Reshaping a nanobody's contacts with 2'-deoxynucleoside 5'-phosphate N-hydrolase 1

The target here is 2'-deoxynucleoside 5'-phosphate N-hydrolase 1, an enzyme that cuts the bond between base and sugar in deoxynucleotides. The binder is a nanobody, a single antibody domain that reaches its target mainly through three loops, CDR1 to CDR3. Every structure and every binding effect described below is computed, not measured, so whether any of these designs really binds is unknown.

Target sequence: MKAYITCPISHTRERLNLLPEIKKIVEARGIEAFVFKEGGTPEEIFQRDYRELKTSDLLIAEVSERSHGVGIEIGLSYALGLKRILLIERGQYVSKLAEGIPDTILIEYKDSQELKELLDNALK
Starting nanobody: QVQLVESGGALVQPGGSLRLSCAASGFIDNIWSMRWYRQAPGKEREWVAGMKVTRGITSYEDSVKGRFTISRDDARNTVYLQMNSLKPEDTAVYYCNVITSPSYWGQGTQVTVSS

Backbone model:
Amino acid sequence: MKAYITCPISHTRERLNLLPEIKKIVEARGIEAFVFKEGGTPEEIFQRDYRELKTSDLLIAEVSERSHGVGIEIGLSYALGLKRILLIERGQYVSKLAEGIPDTILIEYKDSQELKELLDNALK
Amino acid sequence: QVQLVESGGALVQPGGSLRLSCAASGFIDNIWSMRWYRQAPGKEREWVAGMKVTRGITSYEDSVKGRFTISRDDARNTVYLQMNSLKPEDTAVYYCNVITSPSYWGQGTQVTVSS
């Protein structure tokens, strides 16, 4: 089993510190993890990410901040038959379109400790 | 213990076709996806094709897209890889992989494309 893990990075970096912790939880469950990476031309980034999504079974996306990139990854995950877990901080909003995708788990968390507990329980 | 058994590997000429089969020896619960991988001598194992159980969505590595087709026969509990327009660079051991907890791997079947 493989998970694709992402968060907003282009217009805000507030969520980047969560990625290593999410990766740890995923790997502790015996799930292979890909964490979204910067670098390369726009074409290289898209082709790499699309290949990683095609070979993944699960998208885990932090969605507390607006991001075109995360929105694209969520849309592709549906088209590619991935299951989805969306992580949102209490008091934040995610697009109604993203929330409306079938078979999507939305996890609302108050802090990083609650995020870790809720995500670990969802991966059981 | 459930085992996956691949079959159908053979020697074929360029332009030929083969159909690989992957049969499970018993029941496998909570399957997420089924995949084919291949490994050529001296190279890393690479993903070739996959089918997600969710809506039966299929996906392919770029070099095989349009030539290979993954499919499933629920009645026979078997996954197939139809390989058309075979090329020498398709020569490899082909592995079936079923994604669940735990994941299962077959032992592989040899495909050789040569004149």

Residues are numbered sequentially along each chain. The site poses a mixed chemical problem. The target offers one acidic side chain, Asp57, close to basic ones, Lys54 and Lys83. Beside them lie oily Met1 and a stretch from Tyr78 to Leu82 where much of what a binder can reach is backbone. A good partner has to answer charge, grease and bare backbone at once. In the starting model, the binder's CDR1 faces Asp57, its CDR2 spans Lys54 and the Tyr78 to Leu82 stretch, and its CDR3 touches Met1. Each mutant below carries one swap on the parent, meaning the best design so far.

The first mutant carries Arg35→Glu, in CDR1. Grafting this swap onto the parent is predicted to loosen its grip on the target severely, so the parent stays. In the parent, the binder's Arg35 forms a salt bridge with the target's Asp57 and hydrogen-bonds to the backbone of Thr55. With Glu35 the model finds no binding arrangement it trusts. The likely reason is charge: glutamate puts a negative group where the target already has one.

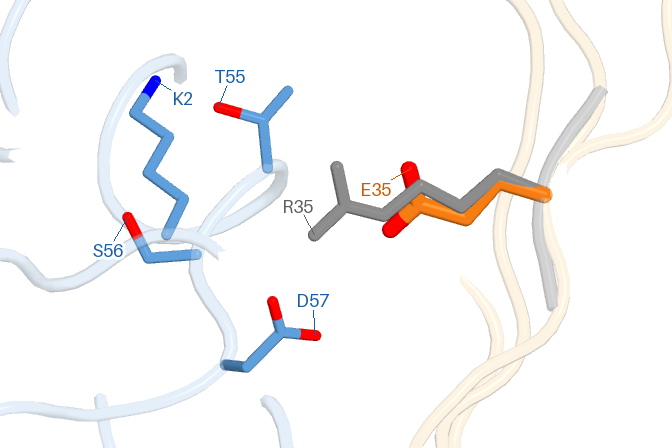
Arg35→Glu laid onto the parent's pose, with the old side chain in gray, the new one in orange, and the target's Lys2, Thr55, Ser56 and Asp57 in blue. Dashes in these pictures mark polar contacts in a single prediction; the text counts only contacts that most of the models share.

Next comes Ile57→Leu, in CDR2. Introduce it and what you get is a large predicted decline in binding; the parent is kept. The binder's Ile57 rests against the target's Leu80 and Gly81. Leucine is just as oily and the same size, yet the modelled complex loses its defined pose. Since only the branching of the side chain differs, shape may matter here, though the contacts alone don't prove it.

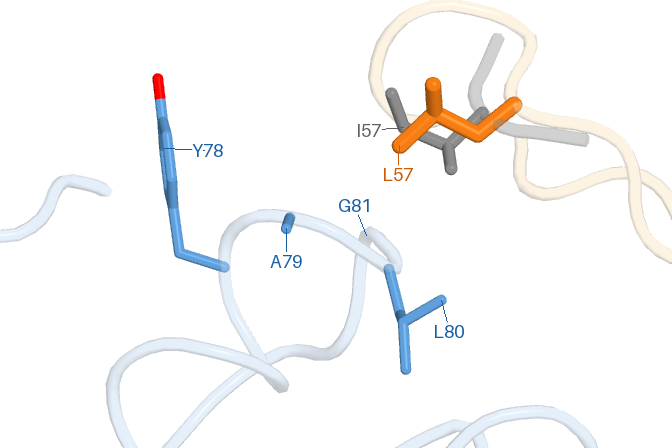
Ile57→Leu, with the target's Tyr78, Ala79, Leu80 and Gly81.

Another CDR2 mutant has Lys52→Ile. Relative to the parent, this swap makes the predicted interaction with the target far weaker, and it is dropped. The side chain of Lys52 hydrogen-bonds to the target's backbone at Lys54 and Ser56 and lies against Gly81. Isoleucine cannot make those hydrogen bonds, which probably accounts for much of the loss; no dependable pose remains to show more.

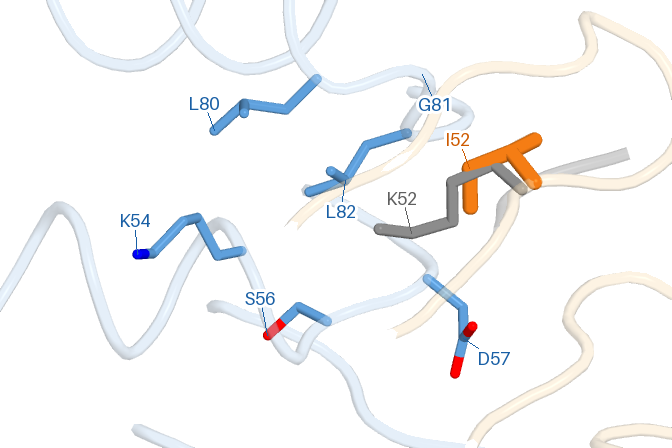
Lys52→Ile laid onto the parent's pose, with the target's Lys54, Ser56, Asp57, Leu80, Gly81 and Leu82.

Still in CDR2, consider Arg55→Thr. It may render the binder much less potent than the parent, by prediction, so the parent is unchanged. Arg55 reaches the target's Tyr78, packing against it and hydrogen-bonding to its backbone. Threonine is far shorter and carries no charge, so it probably can't span the same distance. The model no longer settles on a credible complex.

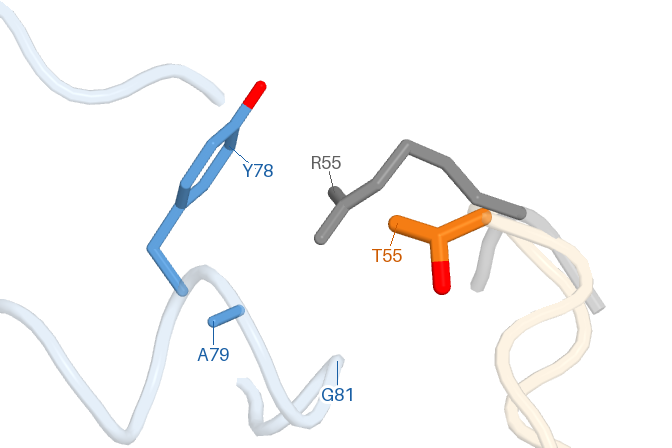
Arg55→Thr, with the target's Tyr78, Ala79 and Gly81.

In CDR3, the swap is Ser103→Leu. Carrying it, the complex is predicted to be far less stable than the parent's, and the swap isn't kept. Ser103 makes only marginal contact with the target's Met1, so little is given up directly. Leucine's extra bulk may be hard to fit at this edge, but with no reliable pose to examine, that remains a guess.

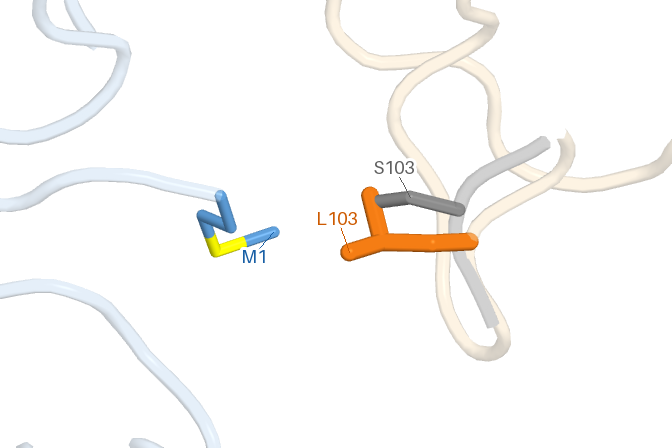
Ser103→Leu, with the target's Met1.

CDR1 comes up again with Arg35→Tyr. Grafting this swap onto the parent is predicted to improve its grip on the target, and the mutant becomes the new parent. The salt bridge to Asp57 and the hydrogen bond to Thr55's backbone both go. In their place, Tyr35 hydrogen-bonds to Asp57 and packs against it, and the binder's Ile99 now packs there too. Tyrosine's mix of a polar hydroxyl and a broad ring plausibly suits this spot better than a full charge does.

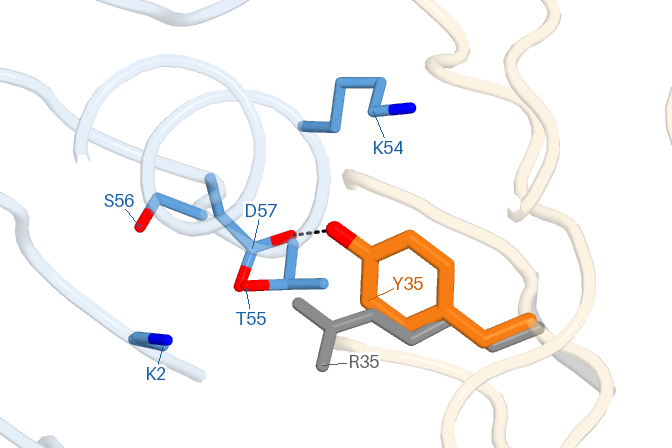
Arg35→Tyr, with the target's Lys2, Lys54, Thr55, Ser56 and Asp57.

On this Tyr35 parent, the next mutant takes Ile99→Pro, in CDR3. Introduce it and what you get is a predicted decline in binding, so the parent holds. Ile99 packs on the target's Met1 and Asp57; Pro99 keeps only a hydrogen bond between its own backbone and Met1's. Elsewhere contacts are traded. Thr100 gains a backbone link to Met1 and Trp32 one to Gly81's backbone, while Trp32 leaves Met1, and Thr54 and Ile57 leave Gly81. The lost side-chain packing probably outweighs the new hydrogen bonds.

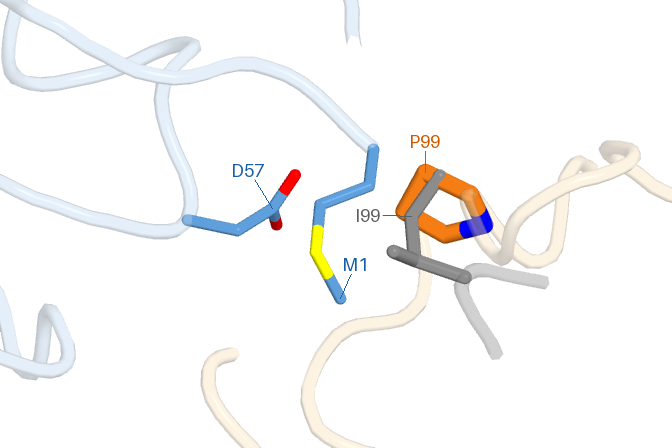
Ile99→Pro, with the target's Met1 and Asp57.

Also in CDR3 is Ser101→Asn. Relative to the parent, it makes the predicted interaction neither clearly stronger nor clearly weaker, and the parent is retained. Neither serine nor asparagine holds any lasting contact with the target, which fits a swap that changes so little.

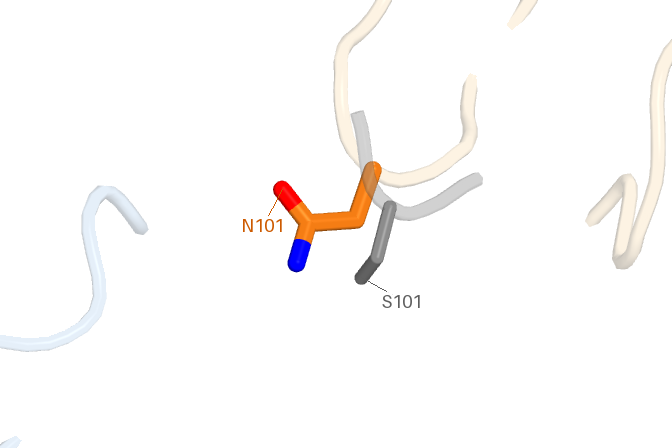
Ser101→Asn on the Tyr35 parent, with no target residue near enough to be drawn.

At the arginine of CDR2, the swap is now Arg55→Gln. It may render the binder much less potent than the parent, again by prediction, and it is set aside. Gln55 only grazes Tyr78 and Gly81, without the hydrogen bond or the packing that Arg55 provides. The neighbouring Thr54 and Ile57 also come away from Gly81. Glutamine is polar but shorter and uncharged, so polarity by itself seems not to be enough.

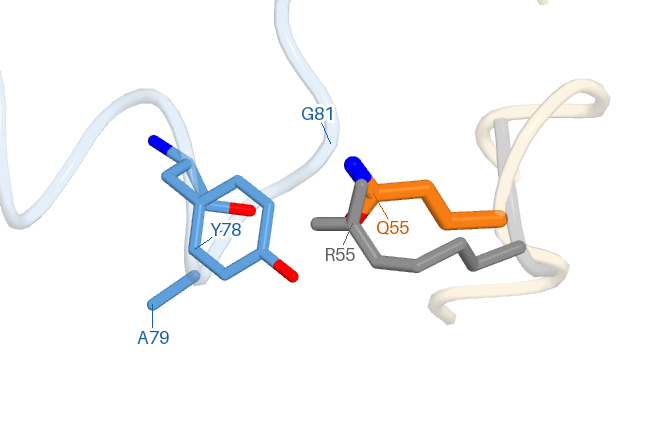
Arg55→Gln on the Tyr35 parent, with the target's Tyr78, Ala79 and Gly81.

Ile99→Gln brings a polar side chain to CDR3. Carrying it, the complex is predicted to be much less stable than the parent's, and the parent survives. Gln99 gains a hydrogen bond to Met1's backbone but gives up the packing on Met1 and Asp57. Trp32 also loses its contact with Lys83, and Ser103 its hydrogen bond to Met1's backbone. An oily side chain appears to serve better beside Met1 than a polar one.

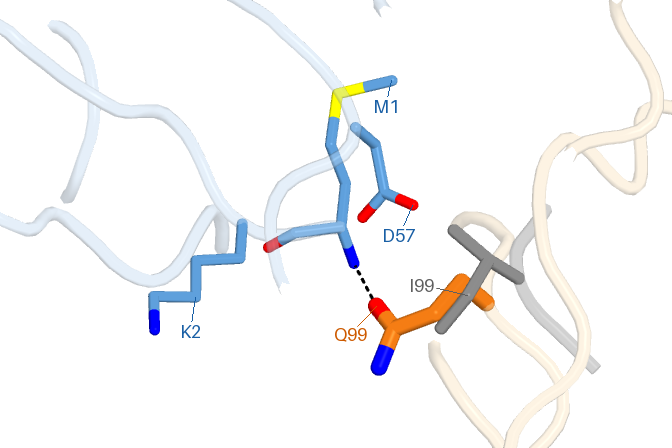
Ile99→Gln, with the target's Met1, Lys2 and Asp57.

The mutant Tyr35→Phe removes a single hydroxyl group in CDR1. Grafting it onto the parent is predicted to loosen its grip on the target, so Tyr35 stays. Phe35 loses both the hydrogen bond to Asp57 and the packing on it, resting on Thr55 instead. Lys52 picks up a hydrogen bond to Leu80's backbone, which evidently doesn't compensate in the model. The comparison suggests that the ring alone is not sufficient and that the hydroxyl earns its place.

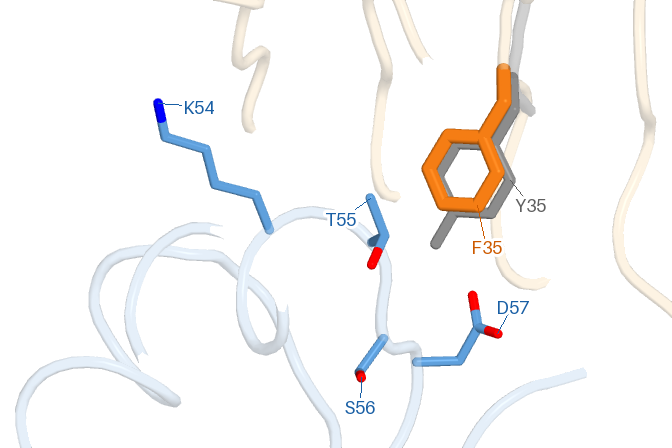
Tyr35→Phe, with the target's Lys54, Thr55, Ser56 and Asp57.

In CDR3, Ile99→Leu exchanges one oily side chain for another. Introduce it and what you get is a large predicted decline in binding; the parent remains. Ile99's packing on Met1 and Asp57 can't be compared with Leu99's, because the model offers no trustworthy pose. Oiliness and size are matched, so the side chain's shape is the likeliest culprit.

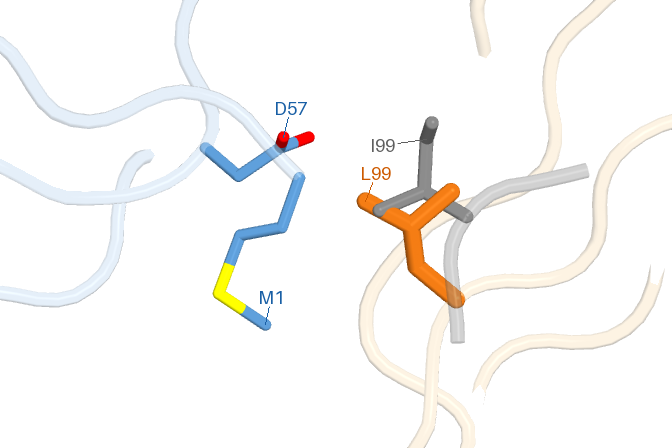
Ile99→Leu, with the target's Met1 and Asp57.

Ser59→Phe places a large ring in CDR2. Relative to the parent, it makes the predicted interaction far weaker, and it goes no further. Ser59 sits snugly against the target's Lys54. Phenylalanine is much bulkier and may simply not fit the space, though the pose is too uncertain to show a clash.

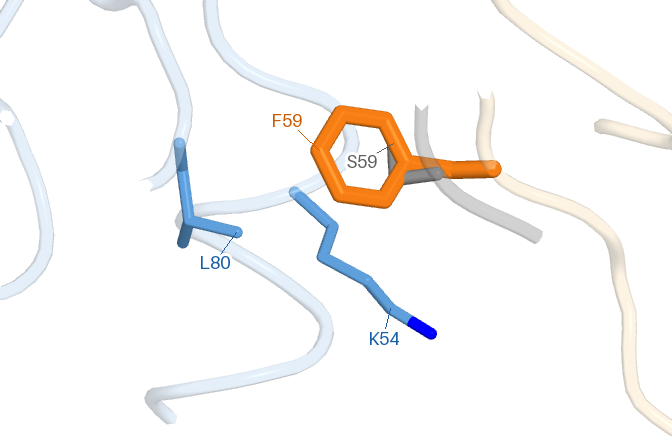
Ser59→Phe, with the target's Lys54 and Leu80.

Back at the oily position of CDR2, the swap is Ile57→Val. It may render the binder more potent than the parent, according to the prediction, and it is carried forward alongside Tyr35. Val57 packs on Leu80 and Gly81 just as Ile57 does, so the listed contacts don't explain the gain. Valine is slightly smaller but keeps isoleucine's branching next to the backbone, which leucine lacks.

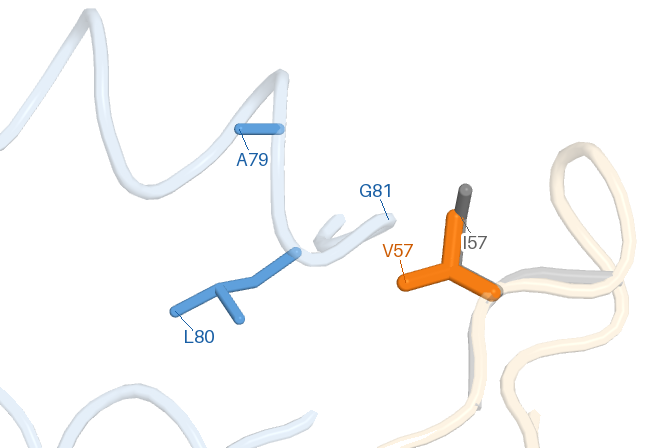
Ile57→Val, with the target's Ala79, Leu80 and Gly81.

With Tyr35 and Val57 both in the parent, Ser101→Asn is tried once more. Carrying it, the complex is predicted to be about as stable as the parent's, and the parent is left as it was. Residue 101 still has no firm contact with the target, whichever side chain it bears.

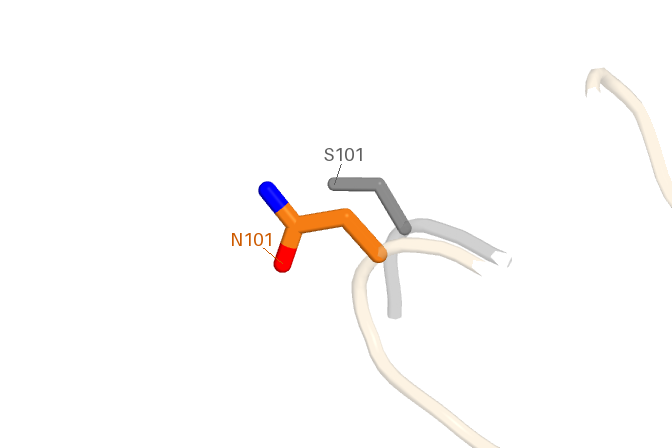
Ser101→Asn on the Tyr35 and Val57 parent, with no target residue near enough to be drawn.

Ile99→Pro also returns on this parent. Grafting it on is predicted to loosen the grip on the target severely, a larger loss than on the earlier parent, and Ile99 stays. Pro99 again swaps packing on Met1 and Asp57 for a backbone hydrogen bond to Met1. This time no new contacts appear elsewhere, which may be why the drop is steeper.

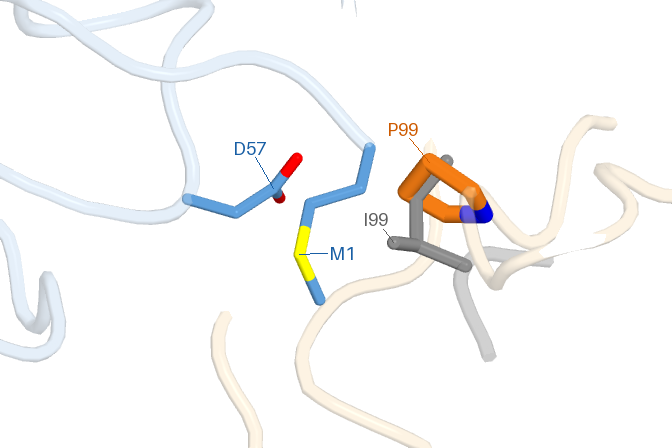
Ile99→Pro on the Tyr35 and Val57 parent, with the target's Met1 and Asp57.

In CDR1, the swap is Ser33→Asn. Introduce it and what you get is a predicted decline in binding, so serine is kept. Asn33 preserves the hydrogen bond to the target's Asp57, but Lys52 loses its own to Ser56's backbone. The larger side chain may disturb its surroundings slightly, at a cost the retained bond doesn't cover.

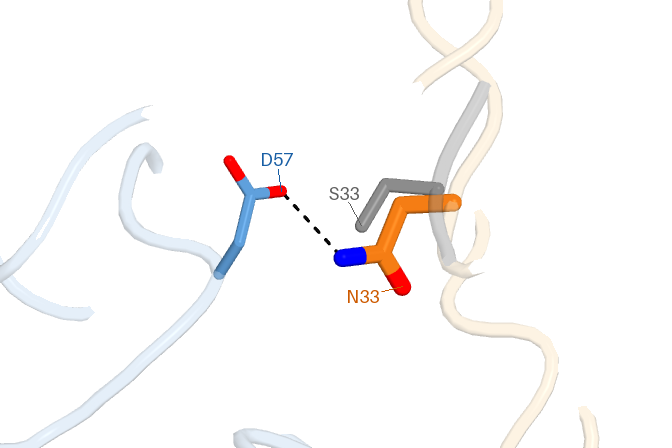
Ser33→Asn, with the target's Asp57.

Arg55→Gln is then repeated on the current parent. Relative to that parent, it makes the predicted interaction far weaker, and Arg55 is retained. Gln55 now packs on Gly81 but still lacks arginine's packing and hydrogen bond at Tyr78, and Thr54 again leaves Gly81. The shorter, uncharged side chain appears to be a poor substitute on either parent.

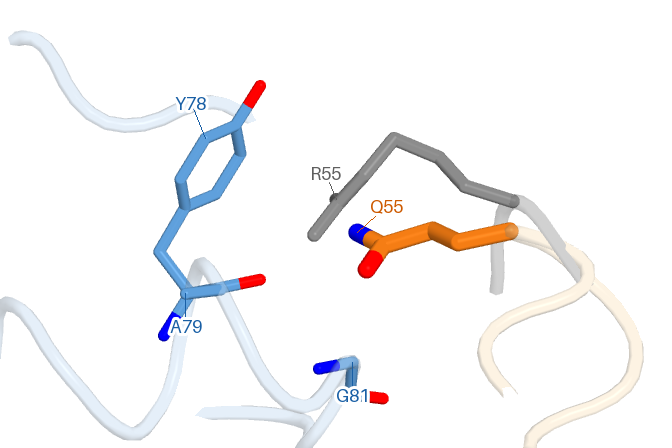
Arg55→Gln on the Tyr35 and Val57 parent, with the target's Tyr78, Ala79 and Gly81.

The best design overall therefore carries two swaps, Arg35→Tyr and Ile57→Val. It is predicted to bind far better than the starting nanobody, and its modelled interface earns moderate confidence.

Final nanobody: QVQLVESGGALVQPGGSLRLSCAASGFIDNIWSMYWYRQAPGKEREWVAGMKVTRGVTSYEDSVKGRFTISRDDARNTVYLQMNSLKPEDTAVYYCNVITSPSYWGQGTQVTVSS

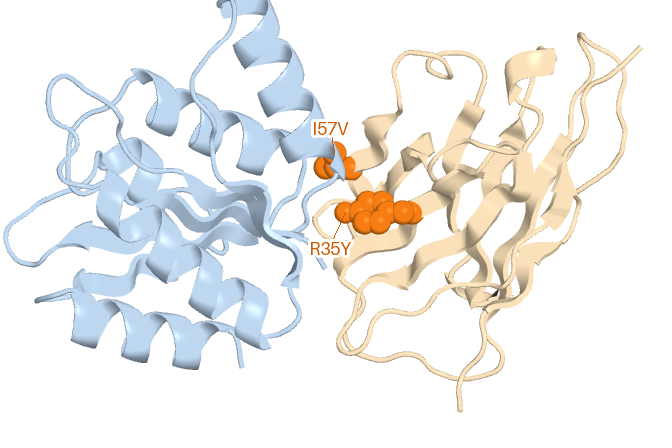
The whole final complex, with the target in pale blue, the binder in pale orange, and the side chains that differ from the start, Tyr35 and Val57, as orange spheres.

What does this target want from a binder? Facing Asp57, the predictions favor a side chain at position 35 that offers both a hydroxyl and a ring: tyrosine does better than arginine or phenylalanine, and acidic glutamate does badly. Nearby, they favor small Ser33 over asparagine. Along the target's exposed backbone, they favor long, basic side chains, with Lys52 reaching Lys54 and Ser56, and Arg55 reaching Tyr78. Isoleucine at 52, and threonine or glutamine at 55, fall well short.

The oily positions look sensitive to shape. At 57, against Leu80 and Gly81, valine is favored over isoleucine, and leucine is best avoided. At 99, against Met1 and Asp57, isoleucine is favored over leucine, proline and glutamine. Serine is the safer choice at 59 and 103, where the one bulky replacement tried at each fares badly, while 101 seems indifferent to the single change made there.

Other contacts hold the final model together without having been tested by any swap: Trp32 on Met1, Asp57, Leu58 and Lys83, Trp47 on Lys54 and Thr55, the backbone of Tyr60 bonding to Lys54, and the acidic Glu61 and Asp62 pairing with the target's Arg51 and Lys54. Keeping them is a sensible default, though nothing here shows how much each contributes.